The site on this PqqD family protein poses a mixed chemical problem. Its strands offer backbone groups that need hydrogen-bond partners, while aromatic and aliphatic side chains lie close to charged ones. A binder, here a nanobody, has to cover the greasy surface without stranding polar groups away from water.

Target sequence: MDLDRIYRLKQEVVMHAFGDQVYVIPVRNNLADMTHILGLNMTAARIWKELSIGNTPDQVIRDLAADYEAPSVEIRHEMVRFLNEIKDFFEDDTQSGGIHN

Starting nanobody: EVQLVESGGGLVQAGGFLRLSCELRGSISNSNIVAWFRQAPGKEREFVAGMIGSPLYAEFVKGRFTISRDNAKSTVYLQMSSLKPEDTAIYFCARDVPTYGRGITIYDLYWGRGTQVTVSS

Predicted structure:
């Protein structure tokens, strides 16, 4: 798991806040795909948002460690676990000679 | 196991009204996701309306349909108005089956057999 790479969303999502969660709803062909919805707590939702705008996991780990006054090693462990859970929604930005860059 | 029974479908003229009901087995609360989908012959099943706390609507039905719920009766409703022939479809009620994790919950949906809505011109 590379923490110094940019990860990009594979598809559009709608983010919907309710209660203490943010729900991530995939969208395909202008239709909501309600077959797999993620409910994220507020920290997970922040991580999702930061990755979606092009921050690397390493950048997010540093920001979270500073904001939460928590050891970076603990934040890194949670980041790796989180990335493994959401990897199907994201692709890394490692393609050679990529047309998308 | 979750079971859902949809009802209230039928034949209606264009411009008409229908109220669909969905009885859910077991308790539901505002934290449960509920939704309506539809499928016309030869088409993929498509989202119509849902509730994740507040209502969400597909663009094509905005303003004509209203989703609501009565948690005490474990029932979800779809109030349909200004019906068009292109609304003809089997309508499915759905609810969540959550898998809880740390910081992430995965919501899979379970749905019933559907109720037929036919809108004549």
């Amino acid at each position: 798991m590379d923490l110094d790479r940019i990860y990009r969303l594979k598809q559009e999502v709608v983010m919907h806040a309710f209660g203490d969660q943010v729900y991530v709803i995939p969208v395909r062909n202008n239709l909501a795909d309600m077959t797999h919805i993620l409910g994220l707590n507020m920290t997970a939702a922040r991580i999702w948002k930061e990755l979606s705008i092009g921050n690397t996991p390493d950048q997010v780990i540093r920001d979270l460690a500073a904001d939460y006054e928590a050891p970076s090693v603990e934040i890194r462990h949670e980041m790796v676990r989180f990335l493994n859970e959401i990897k199907d929604f994201f692709e890394d930005d490692t393609q050679s000679g990529g047309i998308h860059n | 196991e979750v079971q859902l029974v949809e009802s209230g479908g039928g034949l209606v003229q264009a411009g008409g009204f229908l109220r669909l009901s969905c009885e859910l087995r077991g308790s539901i609360s505002n934290s449960n996701i509920v939704a309506w989908f539809r499928q016309a012959p030869g088409k993929e099943r498509e989202f119509v309306a849902g509730m994740i706390g507040s209502p969400l609507y597909a663009e094509f039905v905005k303003g004509r349909f209203t989703i609501s719920r009565d948690n005490a009766k474990s029932t979800v409703y779809l109030q349909m108005s200004s019906l068009k022939p292109e609304d003809t479809a089997i309508y499915f009620c759905a609810r969540d089956v959550p898998t809880y994790g740390r910081g992430i919950t995965i919501y899979d949906l379970y749905w019933g057999r559907g109720t037929q809505v036919t809108v004549s011109s």

Every structure and every change in binding described here is computed, with none measured. Residues are numbered sequentially along each chain, not by an antibody scheme. Mutations are always in the binder, and target residues are marked as such. Each candidate is made from, and compared with, the best design so far, called the reference.

## Candidate 1: S54H

After S54H, how well is this nanobody expected to bind?

Prediction: Probably about as well as before. In CDR2, S54 only grazes target H16, and the histidine only grazes target F18. Trading one marginal contact for another seems to offer little, and the starting design remains the reference.

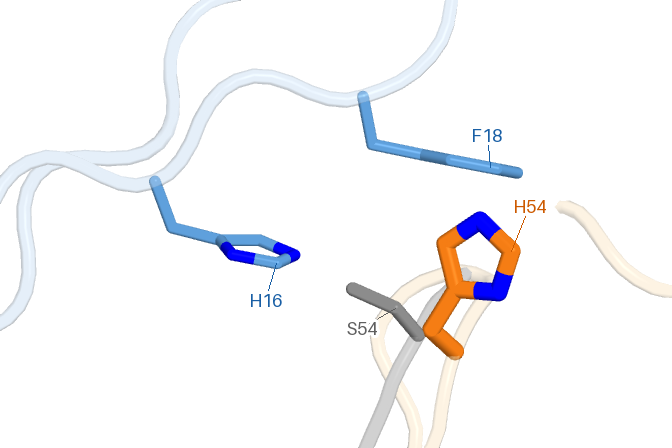
S54H beside target H16 and F18, with the old side chain in gray, the new one in orange and target residues in blue. Each close-up shows one of several predicted models, with close polar atoms joined by dashes; a bond that most other predictions lack is treated as absent in the text.

## Candidate 2: G103E/T105V/I106L

Does G103E/T105V/I106L push the predicted affinity up or down?

Prediction: Far down. In the reference, CDR3 residues G103 and T105 form backbone hydrogen bonds with the backbone of target N41 and G39, respectively, while I106 brushes target I37 and L38. The variant cannot be placed reliably. A glutamate replacing glycine may crowd that close backbone pairing, though no mutation is tested alone.

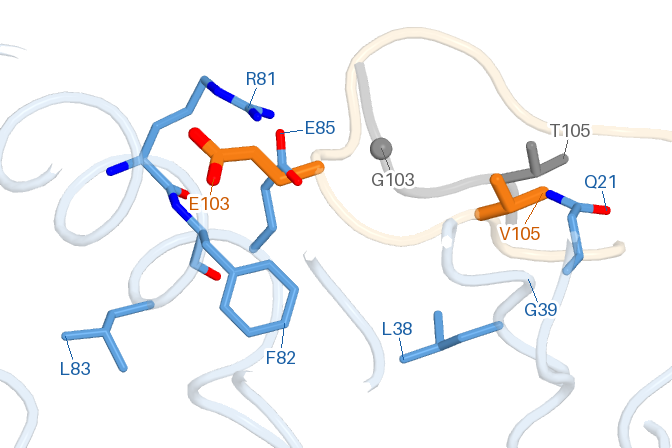
G103E/T105V overlaid on the reference pose, near target Q21, G39, F82 and E85.

## Candidate 3: I33W/R102W/Y107V

Does I33W/R102W/Y107V hurt the modelled binding?

Prediction: Yes, badly. I33 in CDR1 and Y107 in CDR3 normally rest against target Y23 and I37, and R102 forms a salt bridge with target E78. With bulky tryptophans added and the tyrosine ring removed, no dependable binding arrangement emerges. Any of these changes could be responsible.

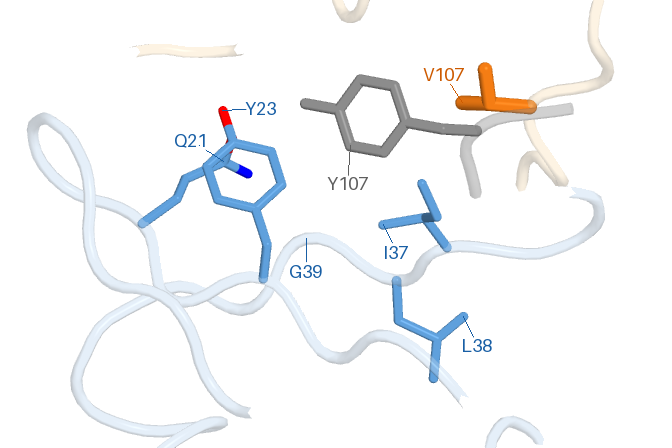
Y107V laid onto the reference pose, with target Q21, Y23 and I37.

## Candidate 4: Y107W

Which word fits the predicted binding of Y107W: stronger or weaker?

Prediction: Weaker, by a wide margin. Y107 lies against target Y23, I37, L38 and G39, hydrogen-bonds to target Q21, and pairs its backbone with that of target I37. The tryptophan variant finds no convincing fit. An aromatic ring is apparently not enough: indole is wider and lacks tyrosine's hydroxyl.

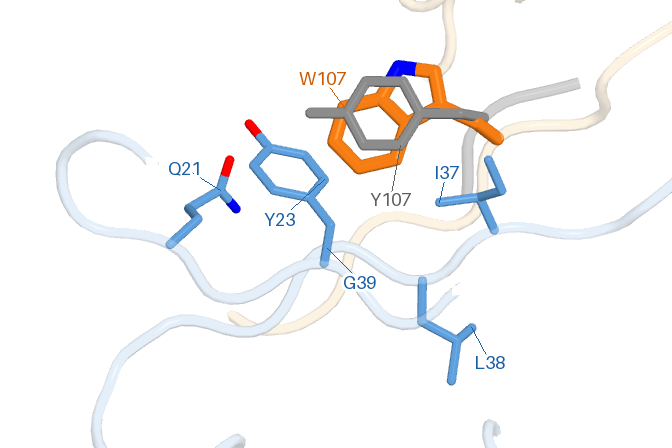
Y107W among target Q21, Y23, I37, L38 and G39.

## Candidate 5: Y107L

How would Y107L change the modelled interaction with the target?

Prediction: It would weaken it greatly, leaving no trustworthy placement. Leucine keeps the position hydrophobic, but offers neither a flat ring to target Y23 nor a side-chain hydrogen bond to target Q21. This suggests that shape and polarity matter here as well as greasiness.

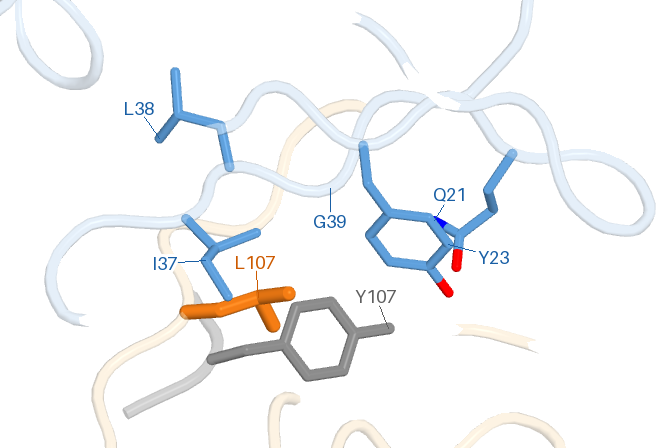
Y107L beside target Q21, Y23 and I37.

## Candidate 6: Y107R

How does Y107R look for predicted binding?

Prediction: Poor; binding deteriorates, though less than with tryptophan or leucine. Arginine keeps the backbone hydrogen bond and packing with target I37, but loses the contacts with target Q21, Y23, L38 and G39. Its flexible chain may fit the space without doing the work of the ring.

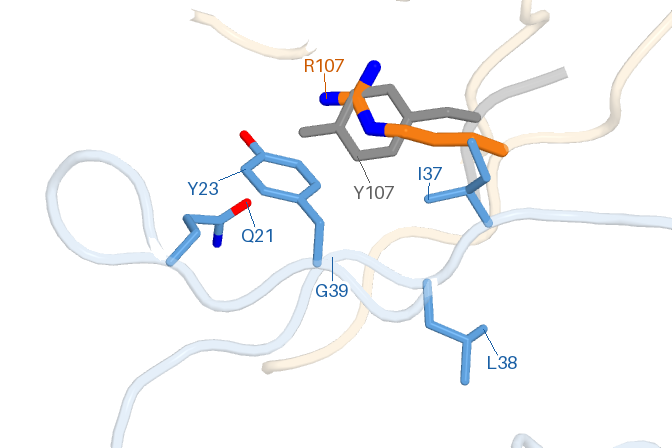
Y107R with target Q21, Y23, I37, L38 and G39.

## Candidate 7: N30H/I52K/G53R

After N30H/I52K/G53R, how well is the nanobody expected to bind?

Prediction: Probably far less well than before. N30 in CDR1 and G53 in CDR2 merely skim target F18, whereas I52 nestles against target H16, Y23 and I25 and hydrogen-bonds to that histidine through its backbone. The variant has no reliable bound structure. Burying lysine's charge is a plausible cause, but the other mutations may contribute.

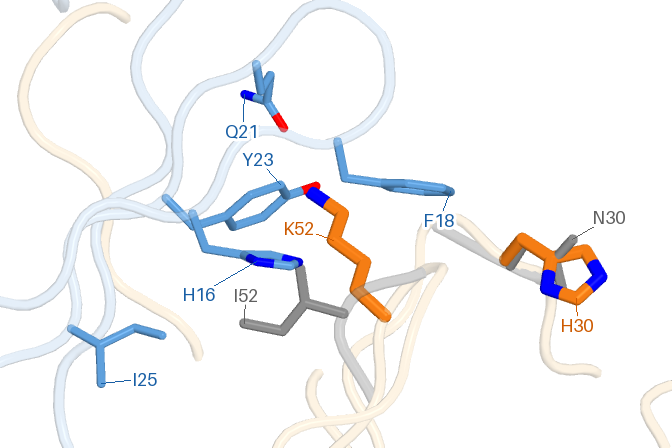
N30H/I52K overlaid on the reference pose, near target H16, F18, Y23 and I25.

## Candidate 8: G101Y/I104V/I106V

Does G101Y/I104V/I106V move the computed affinity up or down?

Prediction: Neither direction, it seems. Within CDR3, Y101 reaches target E85, where glycine had no steady contact. The shorter V104 gives up that glutamate but keeps target L40 and F82. V106 settles against target L38, while Y107 loses touch with target G39. Gains and losses may cancel, and the mutations are not kept.

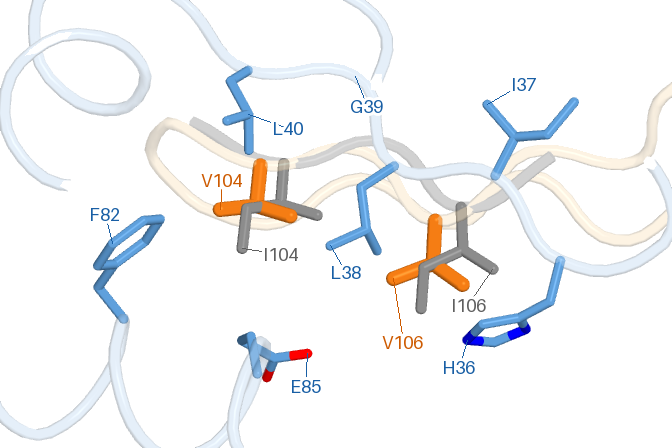
I104V/I106V beside target L38, L40, F82 and E85.

## Candidate 9: I52K/S54L

Is I52K/S54L expected to hurt binding?

Prediction: Yes, severely. The variant cannot be positioned with confidence. S54 is peripheral and tolerates histidine, whereas I52 covers the largely nonpolar patch at target H16, Y23 and I25. Both candidates containing I52K fare very poorly, which casts suspicion on the lysine without isolating it.

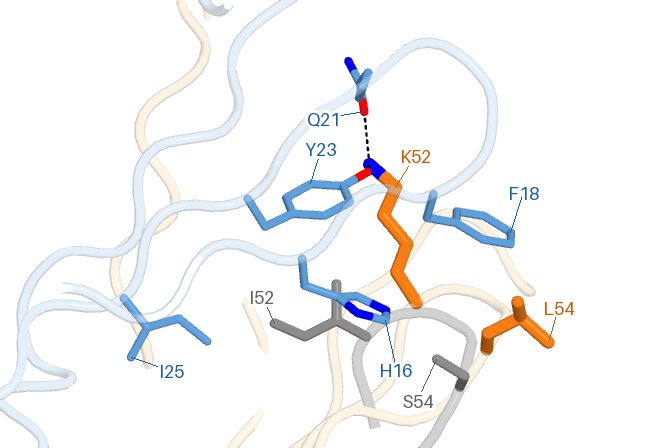
I52K/S54L laid onto the reference pose, with target H16, F18, Y23 and I25.

## Candidate 10: I28T/Y100P/R102N

Is the predicted binding of I28T/Y100P/R102N stronger or weaker?

Prediction: Neither; about equal. Binder positions 28 and 100 make no lasting contact before or after. R102N gives up a salt bridge with target E78 and a backbone hydrogen bond to target R81, but also removes a positive charge from beside that arginine. Relief of repulsion may offset the losses, as may a new contact between I104 and target L38. The reference stays unchanged.

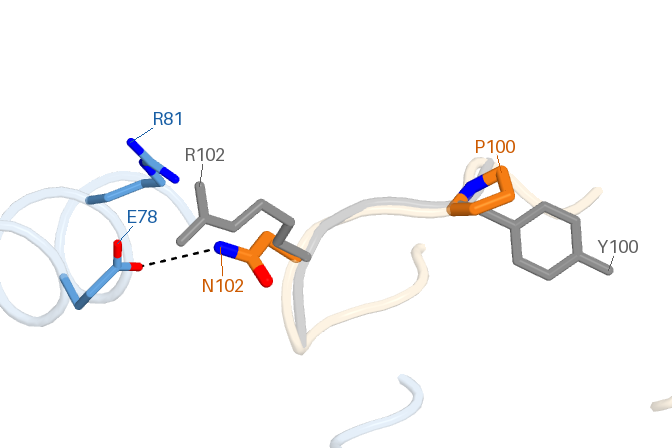
Y100P/R102N shown with target E78 and R81.

## Candidate 11: S31V/I106R

How would S31V/I106R change the computed interaction?

Prediction: It would strengthen it. In CDR1, S31 brushes target Y23, and V31 has no steady contact. In CDR3, R106 leans against target L38, which isoleucine only skims. Arginine's long hydrocarbon stem may supply better packing, although the mutations cannot be credited separately. Both are carried forward in the new reference.

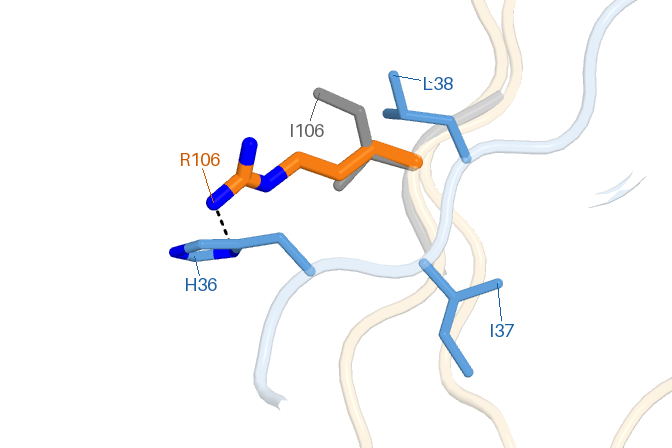
I106R beside target H36, I37 and L38.

## Candidate 12: G53R/R106I/D108P

How does G53R/R106I/D108P look for modelled binding?

Prediction: Very poor; binding falls sharply. Position 106 shifts its contact from target L38 to H36, and R102 loses its backbone hydrogen bond to target R81. P108, like the aspartate, hardly meets target T35 and H36. Yet R53 gains packing with target F18 and Y23 and a hydrogen bond to the latter, and the framework gains contacts too. The contacts do not readily explain so large a drop; proline may strain CDR3.

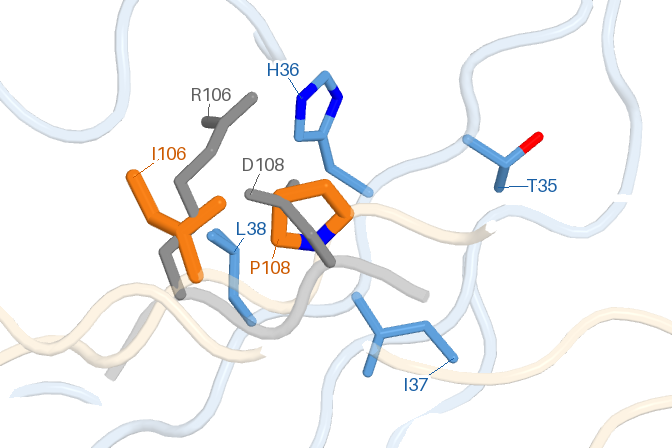
R106I/D108P near target T35, H36, I37 and L38.

## Candidate 13: R102G

After R102G, how well is the nanobody expected to bind?

Prediction: Probably better than before. Arginine bridges to target E78 and contacts target R81, but sits close to the latter's like charge. Glycine makes no steady contact at all. Removing the repulsion, or letting the loop relax, may outweigh the lost bonds. Asparagine also removes the charge and brings no gain in candidate 10, albeit alongside other mutations, so flexibility may matter. R102G joins the reference.

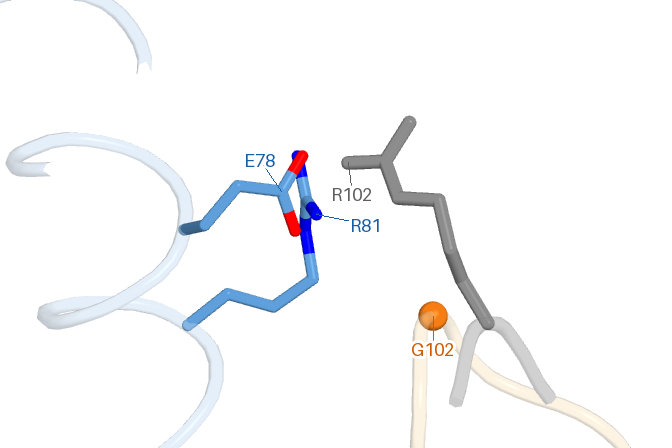
R102G with target E78 and R81.

## Candidate 14: G101Y

Does G101Y push the predicted affinity up or down?

Prediction: Neither way, apparently. Tyrosine rests against target E85, where glycine has no stable partner. Laying a ring against a charged side chain may bring little hydrophobic benefit, and the mutation is not adopted here.

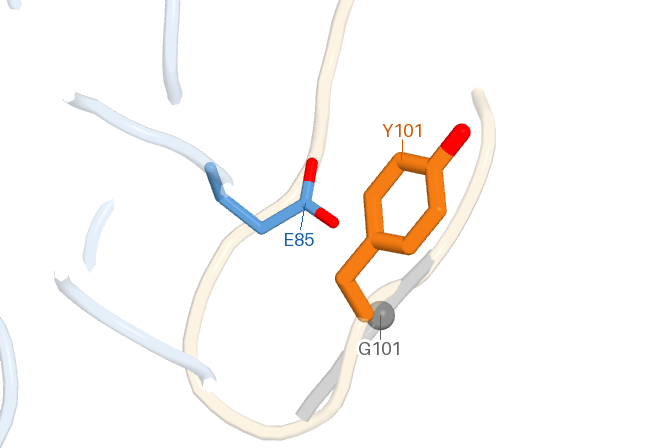
G101Y beside target E85.

## Candidate 15: N32L/I104L

Does N32L/I104L hurt the computed binding?

Prediction: Yes, greatly. L32 in CDR1 still meets target Y23, and L104 still meets target L40, F82 and E85. Nearby, however, G103 loses its backbone hydrogen bond with target N41, and T105 its hydrogen bond to target Q21. Gains elsewhere, including a salt bridge from framework E44 to target R28, do not compensate. Leucine's different branching may displace CDR3, though N32L could share the blame.

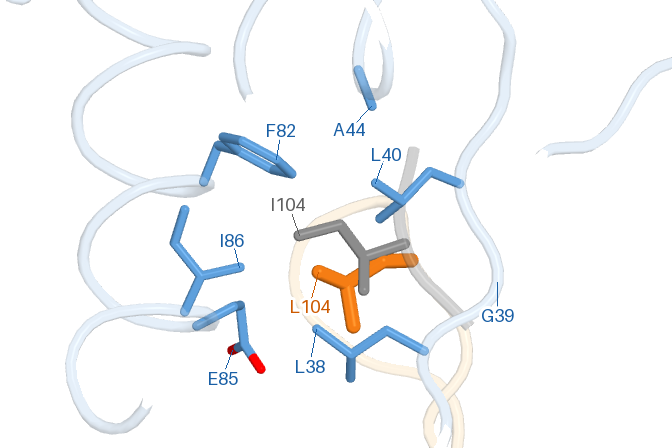
I104L among target L38, L40, F82 and E85.

## Candidate 16: V31S/R106V

Stronger or weaker: which describes the predicted binding of V31S/R106V?

Prediction: Much weaker. Binder position 31 has no steady contact either way. In the current reference, R106 lies against target L38 and also reaches target E85, forming a salt bridge and a hydrogen bond to its backbone. Valine keeps only the packing. N32 also loses target Y23, and T105 its bond to target Q21. The lost arginine is the likelier cause, though an indirect effect of V31S remains possible.

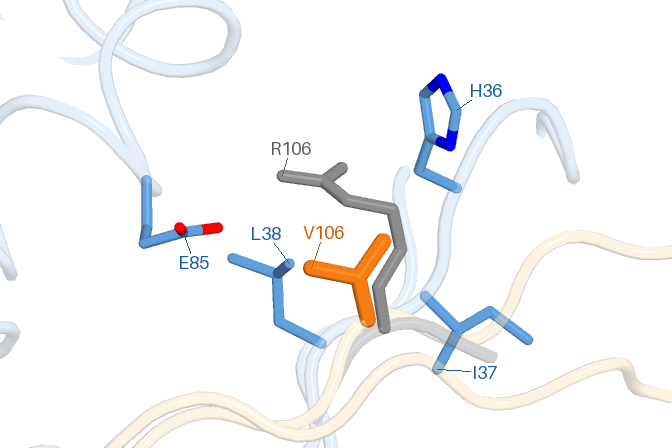
R106V with target H36, I37, L38 and E85.

## Candidate 17: G53S/G103S/Y107D

How would G53S/G103S/Y107D alter the modelled interaction?

Prediction: It would weaken it drastically, with no credible complex emerging. In the reference, G53 grazes target F18, G103 pairs with the backbone of target N41, and Y107 covers target Y23 and I37. A short, charged aspartate seems ill suited to replace that ring, in line with the other substitutions there, but the serines may add to the damage.

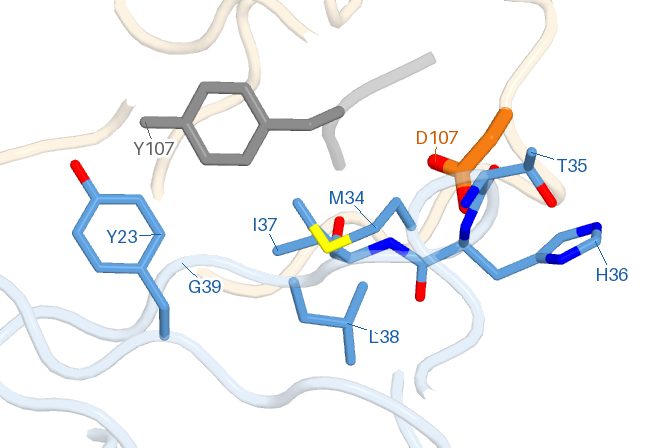
Y107D overlaid on the reference pose, near target Y23, I37, L38 and G39.

## Candidate 18: G101Y/I104V/L109Y

How does G101Y/I104V/L109Y look for predicted binding?

Prediction: Promising; binding improves. In CDR3, L109 contacts target T35, whereas Y109 covers target M34 as well and hydrogen-bonds to its backbone. Y101 meets target E85, and V104 adds target L38 to the isoleucine's contacts. Packing against target G39 passes from Y107 to T105, and framework W111 loses target T35.

G101Y is neutral alone, and also with I104V/I106V on an earlier reference. That points to L109Y, whose ring and hydroxyl could serve both the side chains and the backbone of the target loop, but no variant isolates it. All three mutations are kept.

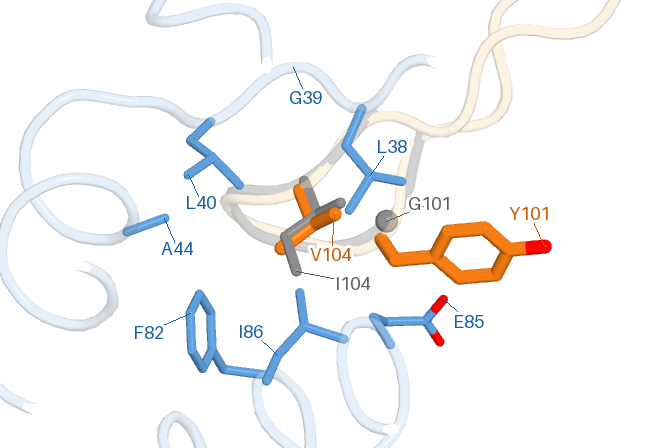
G101Y/I104V beside target L38, L40, F82 and E85.

## What the predictions favor

Candidate 18 is the best design overall, carrying S31V/G101Y/R102G/I104V/I106R/L109Y. It is predicted to bind far better than the starting nanobody, and its interface is modelled with confidence.

Final sequence: EVQLVESGGGLVQAGGFLRLSCELRGSISNVNIVAWFRQAPGKEREFVAGMIGSPLYAEFVKGRFTISRDNAKSTVYLQMSSLKPEDTAIYFCARDVPTYYGGVTRYDYYWGRGTQVTVSS

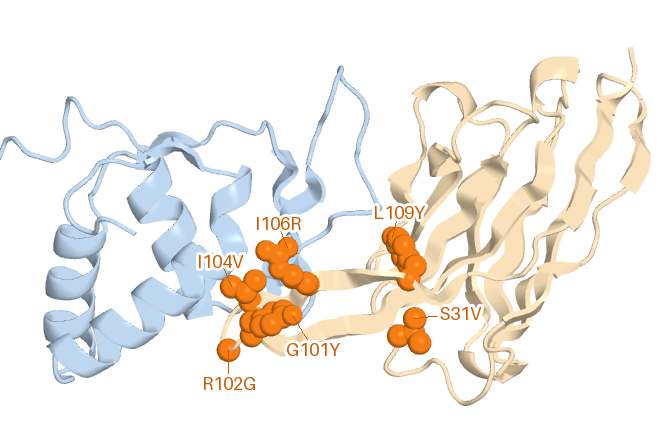
The whole final complex, with the target in pale blue, the binder in pale orange and side chains that differ from the start as orange spheres.

The predictions favor a CDR3 that pairs backbone to backbone with the target, joining binder G103, T105 and Y107 to target N41, G39 and I37. Tyrosine is preferred at 107 over every replacement tried, probably because it combines flat packing with a hydrogen bond to target Q21.

Around this core, the favored designs have valine or isoleucine at 104 against target L40 and F82, arginine at 106 reaching target E85, and glycine at 102. Tyrosine at 109 appears to suit target M34 and T35. Binder I33 and I52 provide nonpolar cover around target Y23, as framework F37 and F47 do at target M34.

The predictions argue against replacing Y107 or keeping arginine at 102, beside target R81. With less certainty, since these changes come in combinations, they also disfavor lysine at 52, a side chain at 103, leucine at 104, loss of arginine at 106 and proline at 108. Extra contacts alone are a poor guide: the favored designs add them while keeping the CDR3 backbone pairing intact.